Helices that mix exposed nonpolar side chains with lysines and arginines pose an awkward problem: a binder has to cover the greasy patches without stranding the polar groups beside them. Such a surface on the citrate lyase acyl carrier protein from Spirochaetota was the target for a nanobody. All structures and effects described here were computed, and none was confirmed by experiment.

Target sequence: MEFIKSEAGSLESSDCLVSVEPSENFILEIVSTVDKQFHELIINDIKSTIEKFKNQHGISELPLKVKIEDRGALSFALKARVMTALSRSIKR

Starting nanobody: EVKLVESGGGLVQPGGSLRLSCAASGSIFNFSLMGWYRQTPGKQRDLVADIFWGGSTNYGDSVKGRFTISRDNTKNTVYLQMNSLKPEDTAVYYCYGVDDDGDEYWGQGTQVTVSS

The predicted pose of the binder on its target:
């Protein structure tokens, strides 16, 4: 399976920008403006969505760098942006 | 089971308009995001537009100002109003959705052809 560079979302308030690009190894980079007490929840949402993507596409090793720049996205929006960016990264 | 069902595709002359609809069949749960991608043969699917449950929108650069996305959350339905259509808008248009758990859904696609 081949991958290409992709993005989903925006840096607007209550949104997030997810950027995906090909990489030798999986790299996850998360930057968020929300209070530190919510960071663990945000990380768990992102990681669970990445696992859903891997399972849906039968991928064991994800050769991508995923960067999330969060500006206070709600959980469902964060998950949607992550999945959308990952889905767009598949060369079809 | 959940299906996304597109309608409204067809043949139209340059400068014309079409309105696409996509409804989630058999679904009780919410879609966080609904939208449209398009694909021409031999190319990747490109974002046309998407819209969040709360109403915020995102558009591909080539359609800004000509296309308008909207949704009816009570019907899990997304609409794409396509105005000022050009031959380069010719593609298969796919409905796309992501539910509140992050699961993605794709429609079967509907052909839009812009030709004189």
């Amino acid at each position: 399976m081949e991958f290409i560079k992709s993005e989903a979302g925006s840096l607007e308030s209550s949104d997030c920008l997810v950027s995906v690009e090909p990489s030798e190894n999986f790299i996850l980079e998360i930057v968020s403006t929300v209070d530190k007490q919510f960071h663990e929840l945000i990380i768990n949402d992102i990681k669970s969505t990445i696992e859903k993507f891997k399972n849906q596409h039968g991928i064991s090793e994800l050769p991508l760098k995923v960067k999330i720049e969060d500006r206070g996205a709600l959980s469902f929006a964060l998950k949607a942006r992550v999945m959308t960016a990952l889905s767009r990264s598949i060369k079809r | 089971e959940v299906k996304l069902v597109e309608s409204g595709g067809g043949l139209v002359q340059p400068g014309g308009s079409l309105r696409l609809s996509c409804a989630a069949s058999g679904s009780i749960f919410n879609f966080s995001l609904m939208g449209w991608y398009r694909q021409t043969p031999g190319k990747q699917r490109d974002l046309v537009a998407d819209i969040f449950w709360g109403g915020s929108t995102n558009y591909g650069d080539s359609v800004k100002g000509r296309f308008t996305i909207s949704r009816d959350n009570t019907k899990n339905t997304v609409y794409l109003q396509m105005n000022s259509l050009k031959p380069e808008d010719t593609a298969v248009y796919y409905c796309y959705g992501v539910d509140d758990d992050g699961d993605e859904y794709w429609g079967q696609g509907t052909q839009v052809t812009v030709s004189s």

Residues are numbered sequentially along each chain, not by an antibody scheme, and replacements always refer to the nanobody. The starting design, the first parent sequence, could not be placed reliably on the target.

Trial 1, F52L in CDR2, gave a large predicted gain. A defined complex appeared, with the leucine against the target's A77 and R81. A branched aliphatic side chain probably fitted between the alanine and the arginine's stem better than a rigid ring. This became the parent sequence.

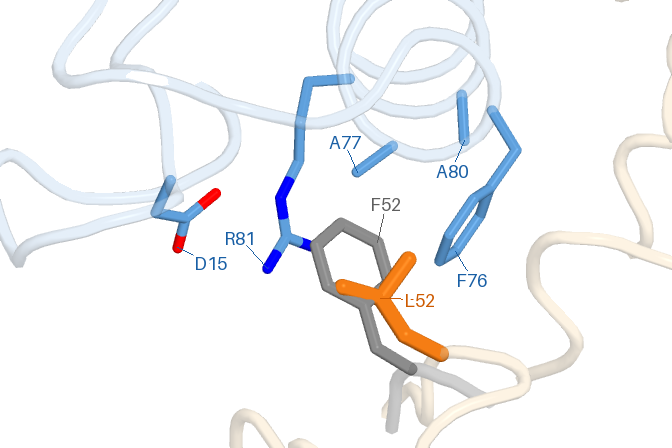
F52L near target F76, A77, A80 and R81, with the old side chain gray, the new one orange and target residues blue. These views use one predicted model apiece and draw its polar contacts as dashes; some don't hold up in repeat predictions, and the text doesn't count them.

Trial 2, E104F in CDR3, was predicted to be severely damaging. The glutamate had hydrogen-bonded to the target's H57 and S87, made a backbone hydrogen bond with Q56 and rested against M83. Phenylalanine has no polar group to replace the carboxylate, which may explain why the binding mode became uncertain.

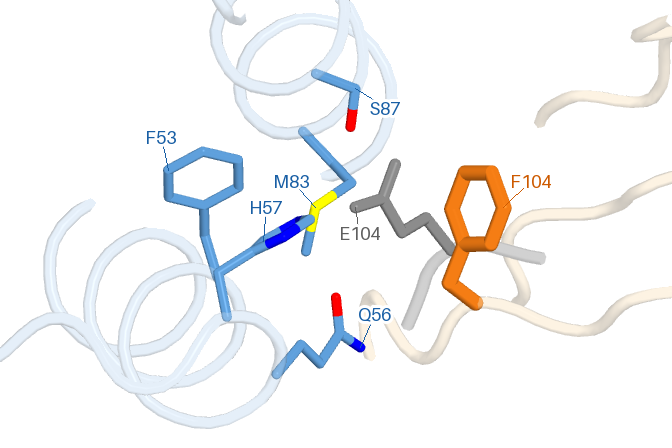
E104F with target F53, Q56, H57, M83 and S87.

In trial 3, L52S+D101T made binding far less likely, by the model, and left no reliable placement. Serine offered little to cover the target's A77 and R81, while D101 in CDR3 had only grazed its K52 and K79. Losing the leucine was the likelier cause, though it was not tested alone.

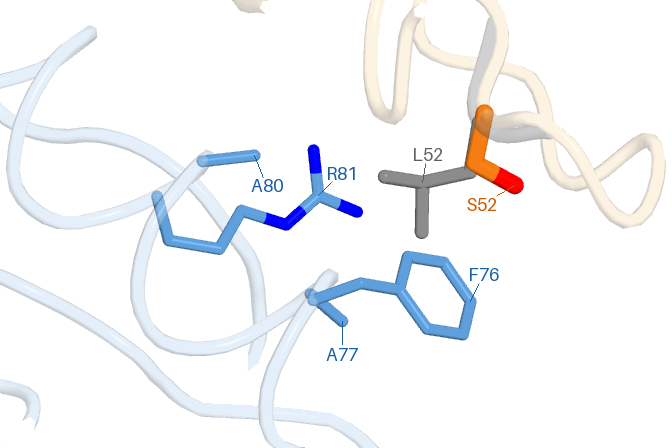
L52S, laid onto the earlier design's pose, with target F76, A77, A80 and R81.

Trial 4, S32I+S56N+D103Y, was predicted to be strongly advantageous. In CDR1, serine had reached only the target's F76, whereas isoleucine also covered K79 and A80. In CDR3, tyrosine gave up the aspartate's salt bridge to target K52 but lay along both K52 and Q56, and the nanobody's D101 gained a backbone hydrogen bond with that lysine. Position 56 in CDR2 made no lasting contact either way. Broader nonpolar coverage plausibly drove the gain, and all three replacements entered the parent sequence.

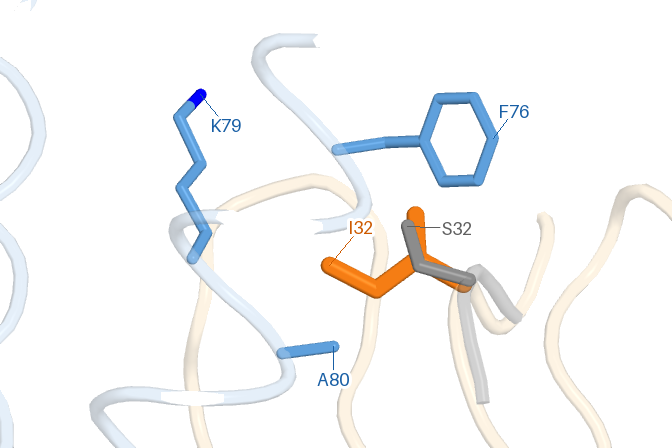
S32I with target F76, K79 and A80.

Trial 5, I32T+L52Y+N58S, brought a large predicted loss. Threonine lost contact with the target's K79, and tyrosine hydrogen-bonded to R81 but left A77. Position 58 in CDR2 stayed clear of the target. The nanobody's D50 gained a salt bridge to R88, but its L33 and framework Q44 lost contacts. The new polar bonds apparently could not make up for the lost fit.

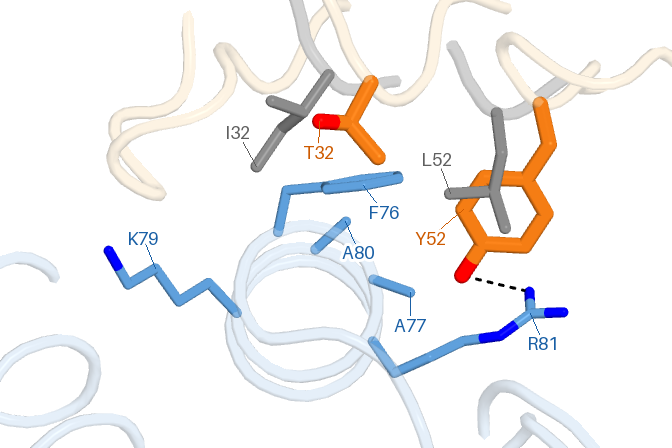
L52Y and I32T with target F76, A77, K79, A80 and R81.

Trial 6, W53I+G102L+E104F, was expected to hurt badly. Isoleucine in CDR2 met the target's F76 more fully than tryptophan had, and leucine in CDR3 added contact with T49, K52 and K79 and a backbone hydrogen bond with Q56. F104, however, lay against T84 and S87 without the glutamate's hydrogen bonds, and framework Q39 and Q44 lost their bonds to the backbone of target R92 and I90.

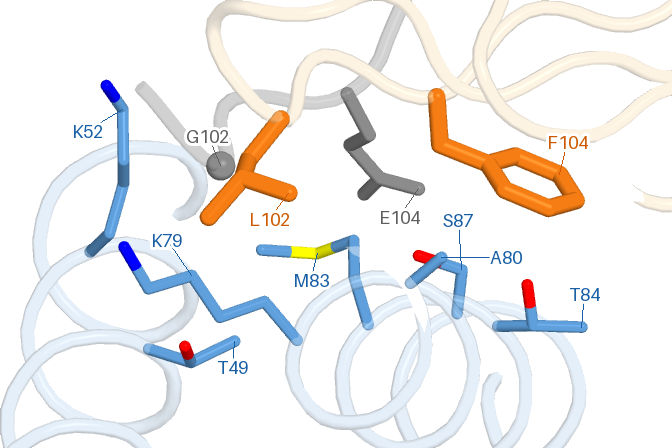
E104F and G102L with target T49, K52, K79, M83, T84 and S87.

For trial 7, G102L+E104F, the predicted loss was large as well, so W53I was not needed for the damage. L102 reached the target's K52 and K79, and F104 again sat against T84 and S87. The nanobody shifted, trading contacts made by framework Y37, Q39 and Q44 for hydrogen bonds from its R45 to the target backbone. The glutamate may have been helping to hold the whole domain in register.

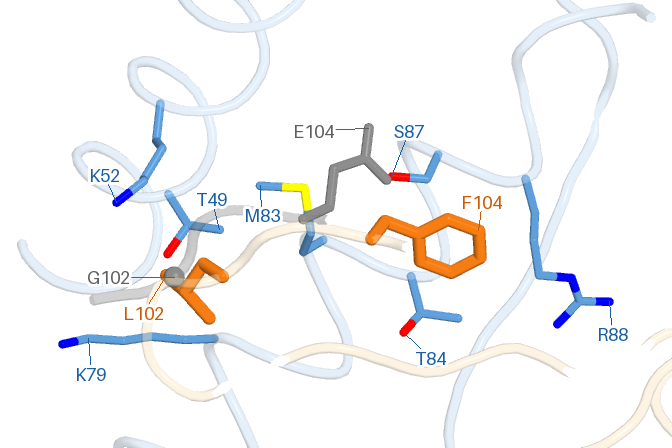
E104F and G102L with target K52, K79, M83, T84, S87 and R88.

Trial 8, L33F+G54A+E104D, was far less likely to bind, by the model, and gave no trustworthy complex. L33 in CDR1 had touched the target's A80, and G54 in CDR2 had skimmed F76. Larger side chains could have crowded those spots, or the shorter aspartate could have fallen short of H57 and S87.

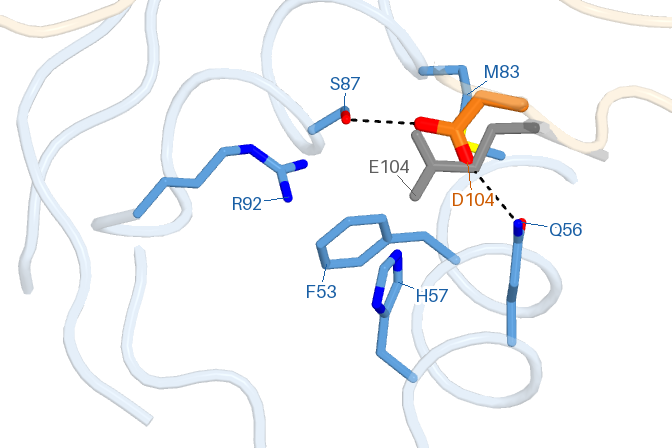
E104D with target Q56, H57, M83, S87 and R92.

Trial 9, I32A+V98L+E104Y, was predicted to be very damaging, and the orientation was unresolved. Alanine removed most of the side chain that had covered the target's F76, K79 and A80, leucine enlarged a CDR3 residue touching M83, and tyrosine removed the carboxylate. Their shares could not be separated.

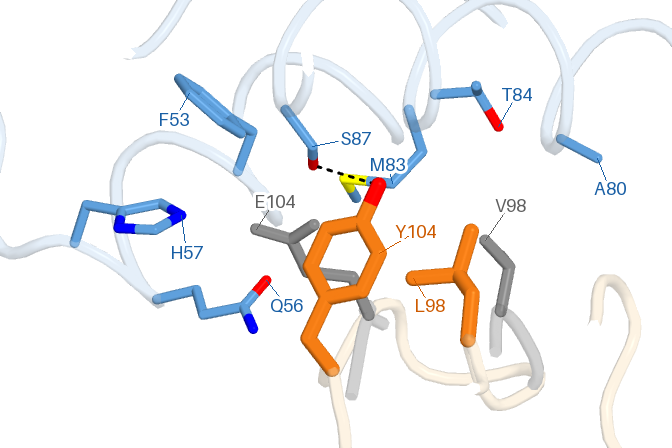
E104Y and V98L with target Q56, H57, A80, M83, T84 and S87.

A large predicted loss followed W53L+Y103W+E104T in trial 10, with no settled binding mode. W53 had only brushed the target's F76, so the CDR3 replacements were the stronger suspects. Tryptophan put a bulkier ring where tyrosine had met K52 and Q56, and threonine was probably too short to bridge H57 and S87.

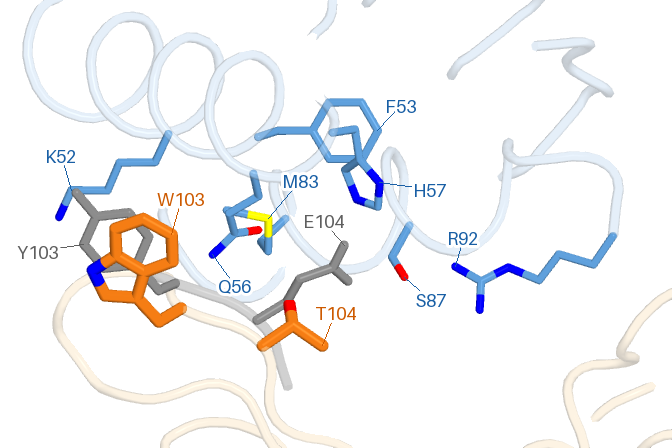
E104T and Y103W with target K52, Q56, H57, M83 and S87.

Trial 11, G54L+G102H+Y103L, was expected to hurt greatly. Glycines lying close to the target, one by F76 and the other by T49, K52 and M83, acquired bulky side chains, and the ring against K52 and Q56 was removed. With no dependable structure, the cause stayed open.

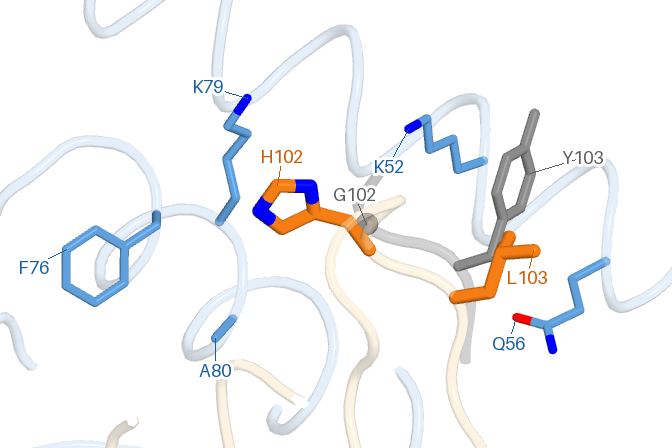
G102H and Y103L with target K52, Q56, F76, K79 and A80.

In trial 12, D100Q+Y103L produced a large predicted loss. Position 100 in CDR3 lost only a faint contact with the target's K79, and leucine still touched K52 and Q56. These contacts did not account for so large an effect, although the tyrosine's flat face or the aspartate's charge may have mattered.

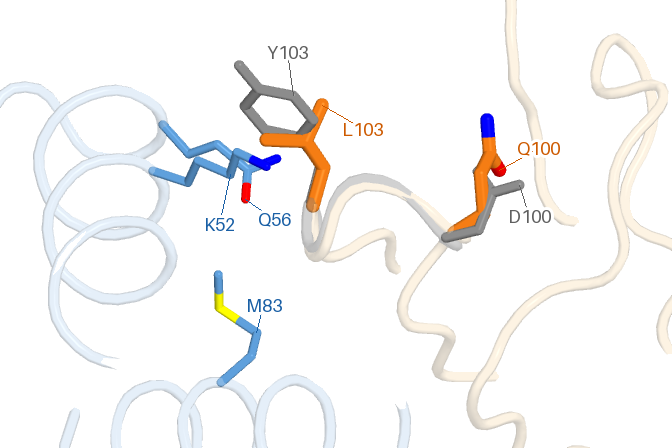
Y103L and D100Q with target K52, Q56 and M83.

Trial 13, G102L+Y103D+E104Y, made binding much less likely, by the model. Leucine added contacts around the target's K52 and K79, and aspartate formed a salt bridge to K52 and a hydrogen bond to Q56. But Y104 lay against T84 and S87 without the glutamate's bonds, and the framework shifted as in trial 7, again suggesting that local additions could not replace that anchor.

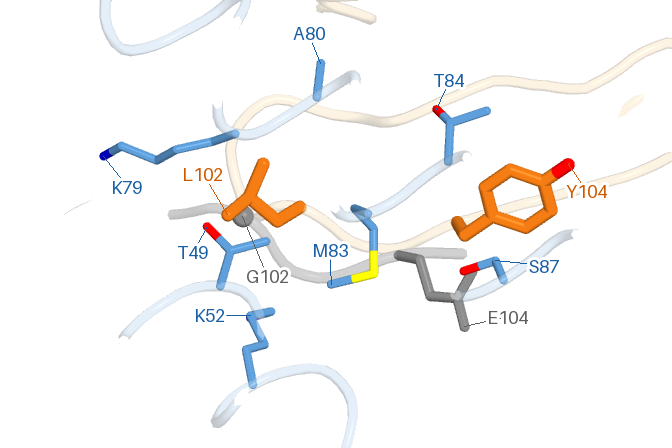
E104Y and G102L with target T49, K52, K79, M83, T84 and S87.

Trial 14, I32L+D50E+D101P, was predicted to be tolerated, with no clear change. Leucine kept the target's F76 and K79 but lost A80. The longer glutamate in CDR2 formed salt bridges to R81 and R88, while the nanobody's L52 slipped off A77. Proline preserved the backbone hydrogen bond with target K52, which evidently did not need an acidic side chain. Gains and losses seemed to cancel, and the parent sequence was kept.

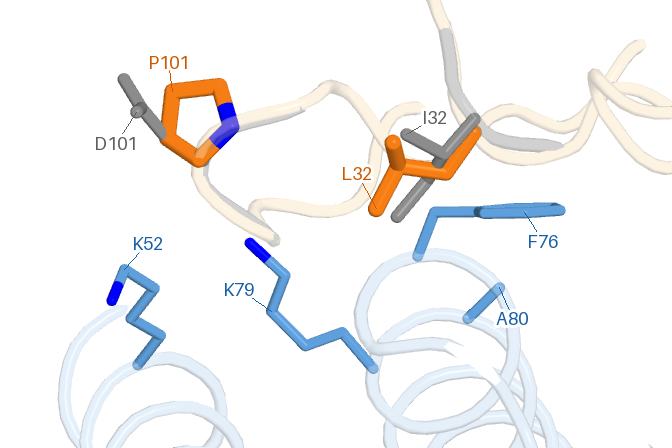
I32L and D101P with target K52, F76, K79 and A80.

Trial 15, V98L+G102L, was neutral in the prediction and was not carried forward. L98 reached the target's A80 as well as M83, and L102 lay against T49, K52, K79 and M83, but framework Q39 and R45 lost contact with R92. Since both leucines were accommodated with E104 intact, replacing the glutamate looked the likelier fault in the earlier trials containing them.

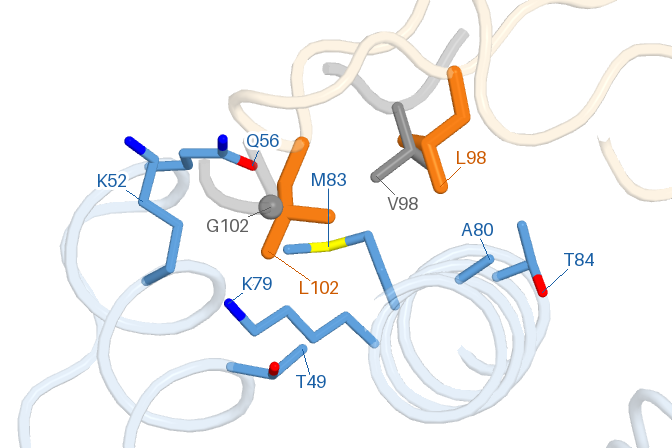
G102L and V98L with target T49, K52, Q56, K79, A80 and M83.

Trial 16, Y96F+Y103S, was predicted to be highly damaging, and the nanobody could no longer be placed with confidence. Y96, at the base of CDR3, had rested against the target's T84 and S87 and now lacked its hydroxyl. Serine removed the ring covering K52 and Q56. Either could have been responsible.

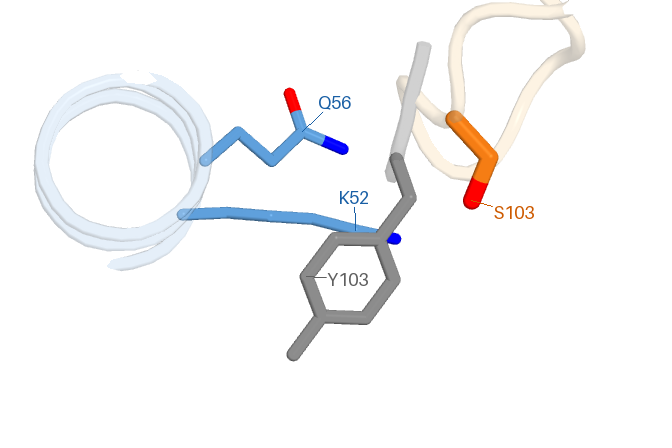
Y103S with target K52 and Q56.

Trial 17, Y96F+Y103K+E104D, gave a clear but more moderate predicted loss. The nanobody adopted a different orientation, with F96 leaving the target's T84 and S87 to graze R92, and D104 forming a salt bridge to that arginine. K103 touched Q56 but not K52, perhaps through charge repulsion. Keeping an acid at 104 was not enough to preserve the original arrangement here.

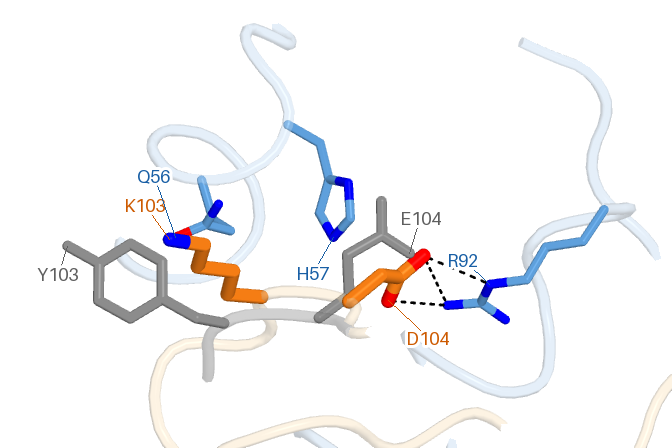
E104D and Y103K, with the old binder laid onto the new pose, near target Q56, H57 and R92.

Trial 18, W53Y+N58D, was expected to help, by a clear though not large margin. Tyrosine settled against the target's F76, which tryptophan had hardly reached, suggesting a better fit for the smaller ring. D58, like the asparagine, made no persistent contact, although its charge could have complemented this basic surface from a distance. Both replacements were kept.

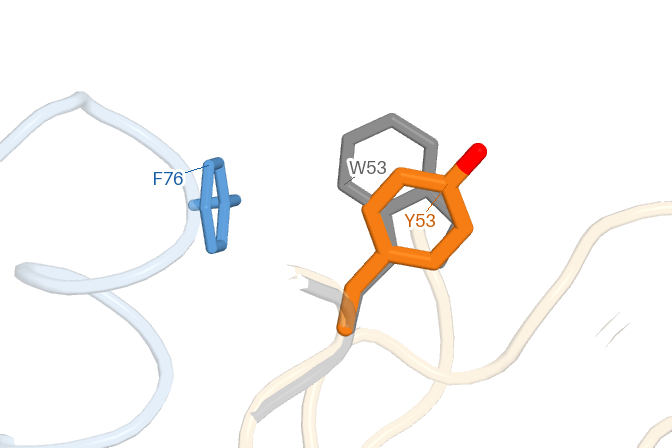
W53Y with target F76.

This was the best design overall. It carried S32I+F52L+W53Y+S56N+N58D+D103Y, had a confidently modelled interface and was predicted to be far more likely to bind than the start.

Final nanobody: EVKLVESGGGLVQPGGSLRLSCAASGSIFNFILMGWYRQTPGKQRDLVADILYGGNTDYGDSVKGRFTISRDNTKNTVYLQMNSLKPEDTAVYYCYGVDDDGYEYWGQGTQVTVSS

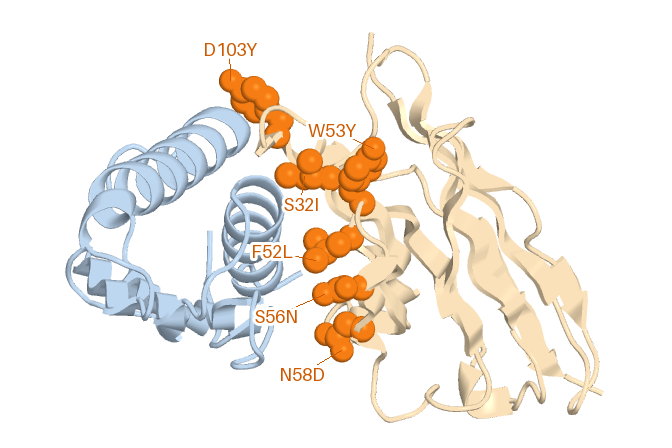
The final complex, with the target pale blue, the nanobody pale orange and side chains that differ from the start as orange spheres.

The predictions favor close nonpolar coverage of the target helix from F76 to M83. On the nanobody, that means isoleucine or perhaps leucine at 32, leucine at 33 and 52, tyrosine at 53 and an aliphatic residue at 98. In CDR3 they favor tyrosine at 103 against the target's K52 and Q56, tyrosine at 96 by S87, and above all glutamate at 104, bonded to H57 and S87. Every design that replaced that glutamate fared worse, though only E104F was tested alone. Framework Y37, Q39, Q44, R45 and W106 complete the modelled interface around the target's R88 and C-terminal tail.

The predictions argue against aromatic or small polar residues at nanobody position 52, against shrinking 32, and against giving up Y103 or E104, although most of that evidence came from combined replacements. Extra salt bridges or bulk brought no predicted benefit when existing contacts were lost with them.